The target is a DUF721 domain-containing protein from a Flavobacteriales bacterium.

Target sequence: MRKPKRKNQETLGEVINRMLDVYRLRSGLTQISIQSEWKTIAGPAIASRTDEVLLRGSKLIIKLNSPALRQELHYQRDQIRSNVNDFVGSEMVKEVLLQ

Starting nanobody sequence: QVQLVESGGGSVQAGGSLRLSCAASGQTSSIKAMGWFRQAPGKEREGVAALRVKTGNTYYADSVKGRFTVSLDNAKNTVYLQMNSLKPEDTALYYCAATGAYAVLLLSPEDMEYWGQGTQVTVSA

Folding the sequences together gives this model.
């Protein structure tokens, strides 16, 4: 006769870790959505010159393969932030870093 | 789904002025940005002036800053380009363009979805 399954009880530490896992999953899914729609968010000209888009906390990191575009986009960082936040539906991105 | 029709082109002497109009029709509520582009013979199409519909923010090529003004009449779905102090180098076929996409570089032709047929502007010395 098999043992009945143990009663499921969580410690405060386990609840906290589960909440942190949900936060990390949401951040990862948001990053994937931004990456998938990057051409729509930033437009074809920027998308074709983007090597990588990363979301780290409230920072959106954009790696560009064009120094001229990187210099121009410094003046457009607020527009990029606004486009991404409008796309995700919340003020998730606070800072845009161009690399 | 959006049609753009330009008007107001013509010939003018250097130092003169012209006003271009672009009437948008169709699903115009989806338009997020509109602007003007130009192409001289043997050259690539380049951005001249553009604006964002939601904010009214305007953007200009360096070669036209202080001389050209882009504006929008939302009630008429019409964007205008006031061109003052015209120079022979402004001679080109001028196109109206629009996009419903989120756009960052409004003076990039790659980023525009809808195009008019163009109106010729000729500036003689």
């Amino acid at each position: 006769m098999r043992k009945p399954k143990r009663k499921n009880q969580e410690t405060l530490g386990e609840v906290i870790n589960r909440m942190l896992d949900v936060y990390r999953l949401r951040s990862g899914l948001t990053q994937i959505s931004i990456q998938s729609e990057w051409k729509t968010i930033a437009g074809p000209a920027i998308a074709s010159r983007t090597d990588e888009v990363l979301l780290r906390g409230s920072k959106l990191i954009i790696k560009l393969n064009s120094p001229a575009l990187r210099q121009e986009l410094h003046y457009q960082r607020d527009q990029i932030r606004s486009n991404v936040n409008d796309f995700v539906g919340s003020e998730m991105v606070k800072e845009v870093l161009l690399q | 789904q959006v049609q753009l029709v330009e008007s107001g082109g013509g010939s003018v002497q250097a130092g003169g002025s012209l006003r271009l109009s672009c009437a948008a029709s169709g699903q115009t509520s989806s338009i997020k940005a509109m602007g003007w582009f130009r192409q001289a013979p043997g050259k690539e199409r380049e951005g001249v002036a553009a604006l964002r519909v939601k904010t009214g923010n305007t953007y200009y090529a360096d070669s036209v800053k202080g001389r050209f003004t882009v504006s929008l009449d939302n009630a008429k779905n019409t964007v205008y380009l006031q061109m003052n102090s015209l120079k022979p180098e402004d001679t080109a076929l001028y196109y109206c363009a629009a996009t419903g996409a989120y756009a960052v570089l409004l003076l990039s032709p790659e980023d525009m979805e809808y195009w008019g047929q163009g109106t010729q502007v000729t500036v003689s010395a």

Every structure and outcome here is computed by prediction rather than measured in an assay.

We begin with R52Y, numbering sequentially along each chain. R52, in the binder's CDR2, lies against the target's Q79 and hydrogen-bonds to it. The variant is a poorer predicted binder than the starting design. Tyrosine still rests on Q79, but the hydrogen bond is gone, probably because a rigid ring cannot place a donor where the flexible arginine does. We keep R52.

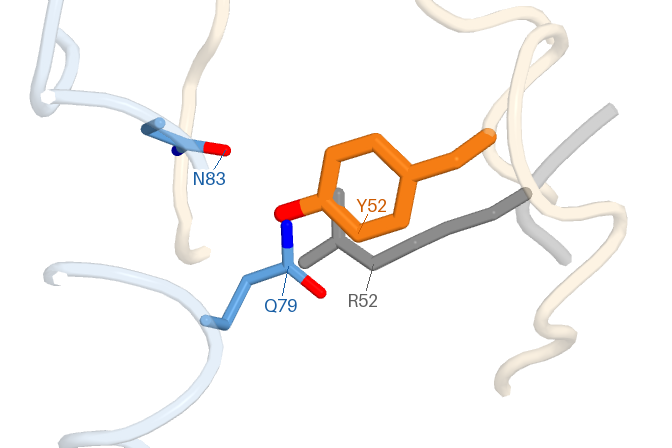
R52Y near the target's Q79 and N83, with the old side chain in gray, the new one in orange and target residues in blue. Throughout, dashed lines are the polar contacts of just the one model drawn; some don't hold up in repeat predictions, and the text doesn't count them.

Now we move to CDR3, with E110G/D111I. The binder's E110 sits against the target's P44 and A45 and forms a salt bridge with R49, while D111 contacts G43 and P44 and hydrogen-bonds to the backbone of A45. The pair is predicted to diminish binding sharply. No reliable pose emerges. Neither new side chain can make those polar interactions, a likely cause, though we cannot divide the blame.

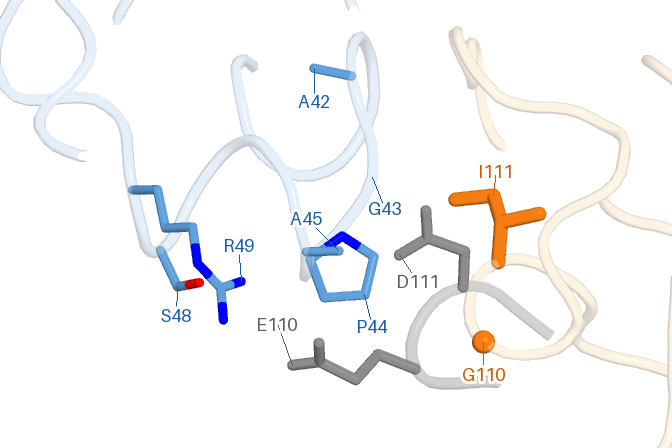
E110G/D111I beside the target's G43, P44, A45 and R49.

Next comes Y59N, in CDR2, where the tyrosine only grazes the target's Q76 and Q79. This gives a better predicted binder. The asparagine has no consistent contact with the target, so no new interaction explains the gain; perhaps a bulky ring at the edge of the interface is a hindrance. The Y59N design becomes the running best.

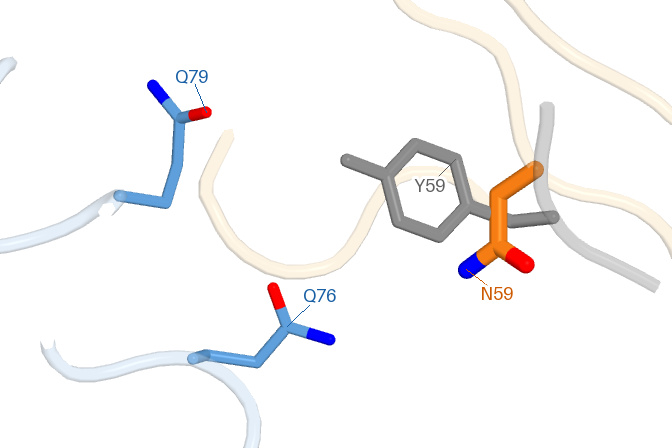
Y59N with the target's Q76 and Q79.

On that background we try K54R/Y102D. K54, in CDR2, forms a salt bridge with the target's D86. Y102, in CDR3, lies against the target's I41, N83, D86 and F87, and its backbone hydrogen-bonds to that of T40. Together, the substitutions are predicted to boost binding. R54 makes no lasting target contact, and D102 has a backbone hydrogen bond to N83 but puts its negative charge near D86. Giving up a salt bridge and aromatic packing would normally be costly, so the contacts do not explain this result. Both substitutions join Y59N in the running best.

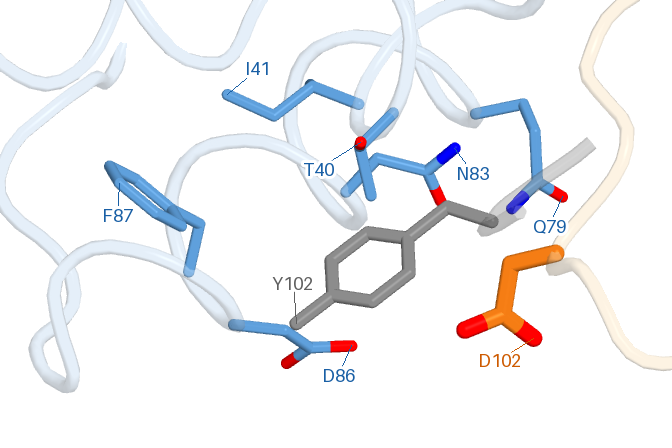
Y102D among the target's T40, I41, N83, D86 and F87.

Let us turn to L105F. This CDR3 leucine nestles against a hydrophobic patch formed by the target's I46, L69 and L73. With phenylalanine, the design is a far poorer predicted binder. It has no dependable pose to inspect, but greasiness alone is evidently not enough: the patch may fit a branched leucine and lack room for a broad, flat ring. Leucine stays.

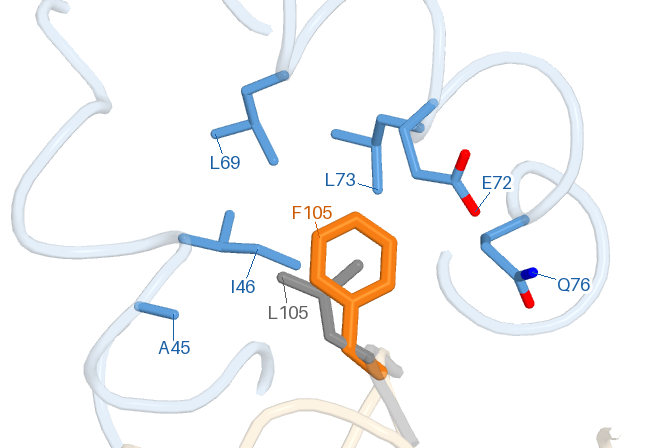
L105F with the target's I46, L69 and L73.

The following round is N59Y, which restores the original tyrosine. In the running best, the binder's N59 just brushes the target's E72 and Q76. The reversal is predicted to diminish binding greatly, and the complex no longer settles into a credible arrangement. That agrees with the earlier round at this position and suggests that the smaller residue suits this edge, however little it touches. We hold on to N59.

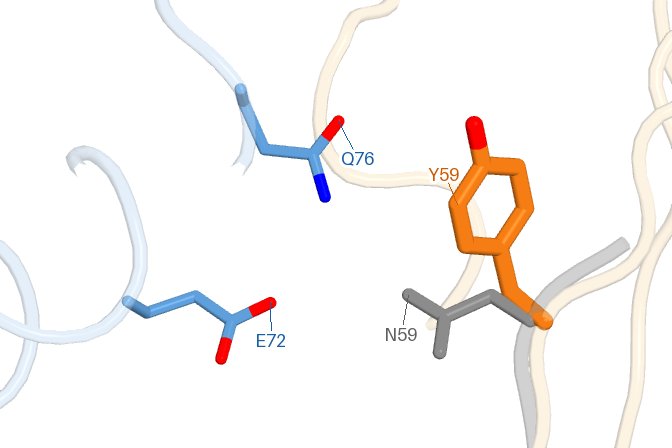
N59Y, overlaid on the earlier design's pose, near the target's E72 and Q76.

What about S108A/E110V, both in CDR3? S108 has only a glancing contact with the target's A45, while E110 rests on A45 and pairs with R49. The result is a much poorer predicted binder. The pose shifts, A108 has no regular contact, and V110 keeps the packing on A45 but cannot form a salt bridge. The binder's L105 also loses the target's L69. The missing charge is a plausible cause, although S108A may contribute, and neither substitution is kept.

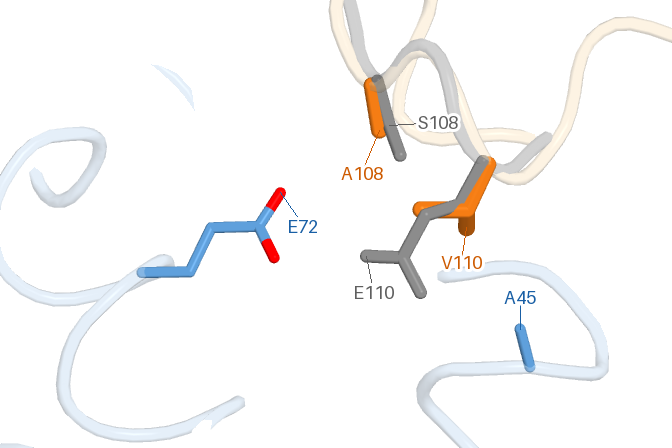
S108A/E110V with the target's A45 and E72, the old binder overlaid on the new pose.

Next door we have D111N, which keeps the side chain's size and removes its charge. The aspartate lies on the target's G43 and P44 and hydrogen-bonds to the backbone of A45. The amide is predicted to diminish binding substantially. N111 only skims G43 and P44, and the hydrogen bond disappears. The binder's E110 picks up contact with P44 but loses its salt bridge to R49. The target's P44 and A45 begin a helix, where exposed backbone NH groups tend to welcome a carboxylate, so D111 probably anchors this stretch and helps position its neighbor. It remains in place.

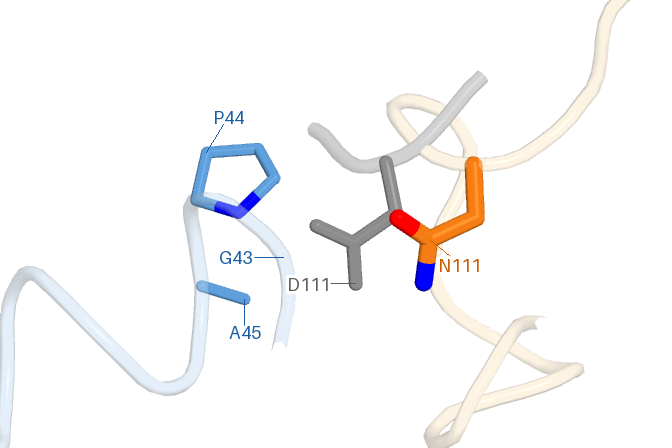
D111N beside the target's G43, P44 and A45.

Now consider D102Y/L105E. The binder's D102 has its backbone hydrogen bond to the target's N83 and sits near D86, and L105 covers I46, L69 and L73. This combination is a far poorer predicted binder, and it yields no trustworthy pose. Pressing a carboxylate against hydrophobic side chains should be costly, which makes L105E a natural suspect, but this round cannot separate it from the returning tyrosine. We discard both.

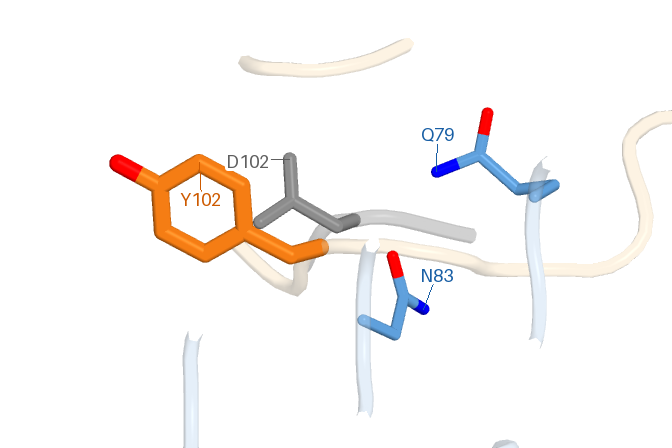
D102Y, overlaid on the earlier design's pose, with the target's Q79 and N83.

Another pairing is D102Y/V104I. Again we replace the aspartate next to the target's N83 and D86, this time along with a CDR3 valine that tucks between the target's A42, I46, Q76 and I80. These substitutions are predicted to diminish binding. Y102 lies against N83 and D86 without the backbone hydrogen bond, while I104 retains the valine's partners and also reaches N83. So extra contact does not guarantee a better design, though we cannot tell whether isoleucine itself is a liability. The running best stands.

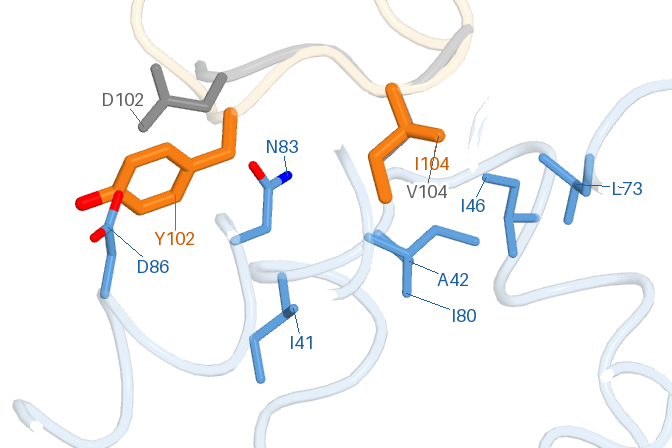
D102Y/V104I with the target's A42, I46, I80, N83 and D86.

With L105K we return to the leucine that meets the target's I46, L69 and L73. Lysine makes for a much poorer predicted binder. The placement of the nanobody becomes uncertain, presumably because an unbranched chain with a charged tip fits this oily patch badly. Taken with the phenylalanine result, it suggests that the site selects for both shape and hydrophobicity, and we retain L105.

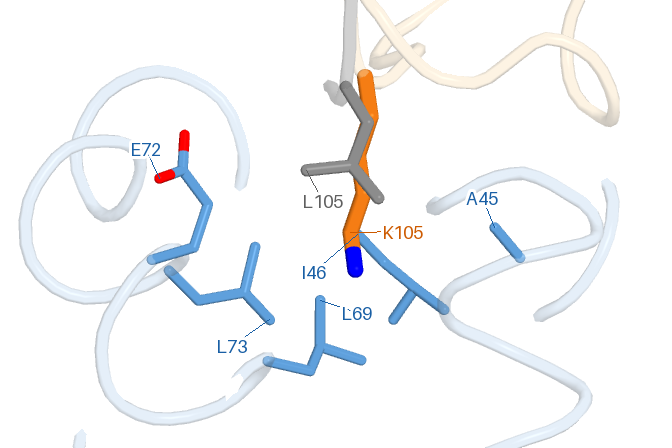
L105K, overlaid on the earlier design's pose, with the target's I46, L69 and L73.

One residue back, we try V104S, replacing the valine that contacts the target's A42, I46, Q76 and I80. Serine is predicted to diminish binding severely. No convincing pose is found. A smaller, polar side chain would probably leave this largely hydrophobic hollow underfilled and bury a hydroxyl in it. The valine stays.

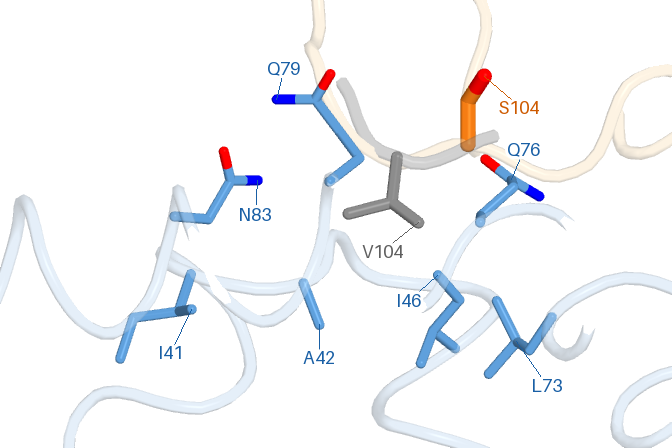
V104S among the target's A42, I46, L73 and Q76.

Then we have D102Y/D111N, which replaces the binder's aspartate beside the target's N83 and D86 and the one that holds G43, P44 and the A45 backbone. The double variant is a far poorer predicted binder. Its binding mode is unresolved, so we have no new contacts to read. D111N already has a large cost alone and could account for this, with the tyrosine offering no rescue. Both aspartates remain.

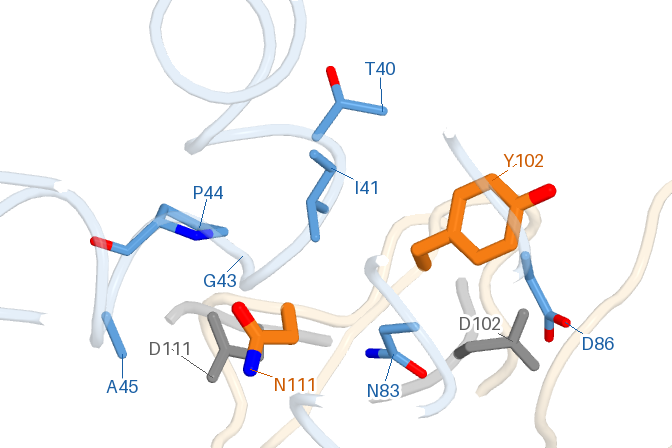
D102Y/D111N with the target's G43, P44, A45, N83 and D86.

E110D keeps the charge and shortens the side chain by one methylene. The binder's glutamate lies across the target's A45 and reaches R49. Shortening it is predicted to diminish binding. D110 only brushes P44, the salt bridge is absent, and the binder's D111 loses its hydrogen bond to the A45 backbone. Reach therefore seems to matter as well as charge, and the two acids appear to support each other, since changing either disturbs the other. We stay with E110.

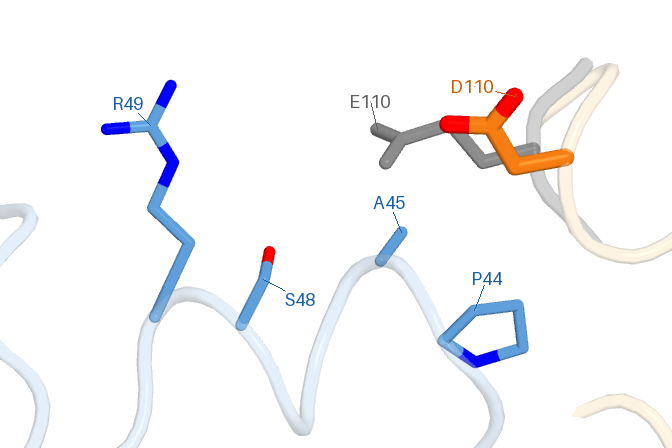
E110D near the target's P44, A45 and R49.

Back in CDR2, R52G removes the side chain that leans on the target's Q79 and hydrogen-bonds to it. What we get is a much poorer predicted binder, with no well-defined pose. Tyrosine at least preserves the packing, whereas glycine can supply neither interaction and may also loosen the loop, which could explain the larger penalty. R52 is retained.

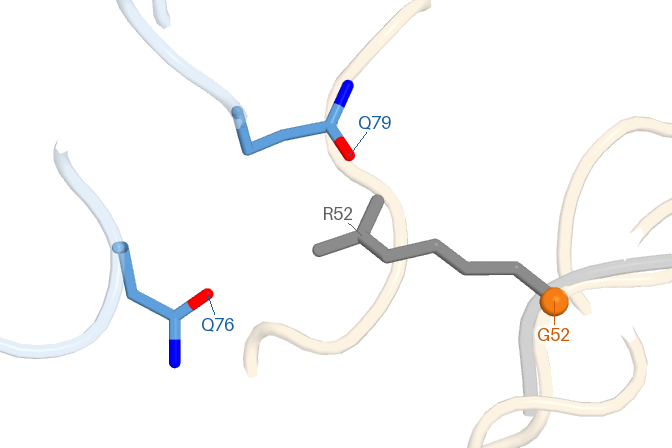
R52G, overlaid on the earlier design's pose, with the target's Q76 and Q79.

Now we take D102Y by itself. Recall that the binder's aspartate has a backbone hydrogen bond to the target's N83 and lies close to the like charge of D86. The single substitution is predicted to diminish binding. Y102 makes a backbone-to-backbone hydrogen bond with T40 and spreads over T40, I41, N83, D86 and F87. Elsewhere, the binder's E110 gains the target's P44, while L105 loses L69. Perhaps the ring seats CDR3 differently at the expense of the leucine's fit, though the contacts do not settle it. This comparison does show that the predictions prefer aspartate here, so it stays; the contribution of K54R remains unknown.

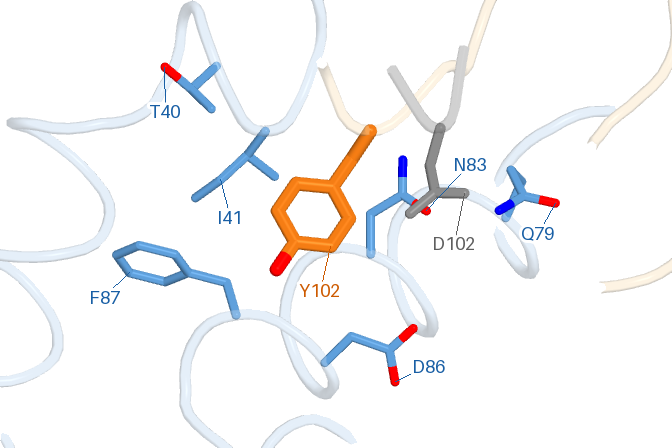
D102Y with the target's T40, I41, N83, D86 and F87.

We also try R52T/A103P. The binder's R52 packs and hydrogen-bonds against the target's Q79, which A103 in CDR3 touches only lightly. The design comes out a far poorer predicted binder. T52 has no persistent target contact, and P103 still just grazes Q79. Threonine is probably too short to replace arginine, in line with the other substitutions there, but proline may also constrain the loop unfavorably. Neither is carried forward.

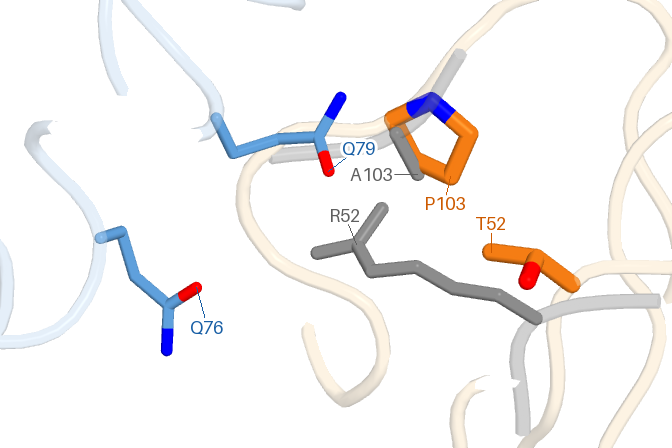
R52T/A103P near the target's Q76 and Q79.

The best design overall is therefore Y59N/K54R/Y102D, a far better predicted binder than the starting nanobody, with a confidently modelled interface.

Its sequence is: QVQLVESGGGSVQAGGSLRLSCAASGQTSSIKAMGWFRQAPGKEREGVAALRVRTGNTNYADSVKGRFTVSLDNAKNTVYLQMNSLKPEDTALYYCAATGADAVLLLSPEDMEYWGQGTQVTVSA

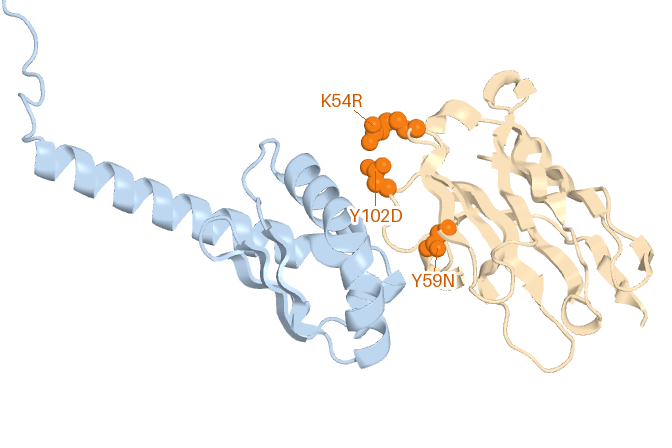
The whole final complex, with the target in pale blue, the binder in pale orange and the side chains that differ from the start as orange spheres.

So what does this target want from a binder? The predictions favor a CDR3 that places compact hydrophobic side chains against its helices: valine at 104 for the target's A42, I46, Q76 and I80, and leucine at 105 for I46, L69 and L73. Beside them, they favor two precisely placed acids, a glutamate at 110 long enough to reach the target's R49 and an aspartate at 111 for the backbone of A45. From CDR2, they favor arginine at 52, which both packs and hydrogen-bonds against the target's Q79.

They disfavor serine at binder position 104, an aromatic ring or a charge at 105, a shortened or neutral side chain at 110, a neutral one at 111, and replacements at 52 that give up the hydrogen bond. At 59 and 102, they prefer asparagine and aspartate to tyrosine, even though the ring touches more of the target at 102. In these predictions, keeping the central contacts well fitted appears to count for more than adding bulk around them.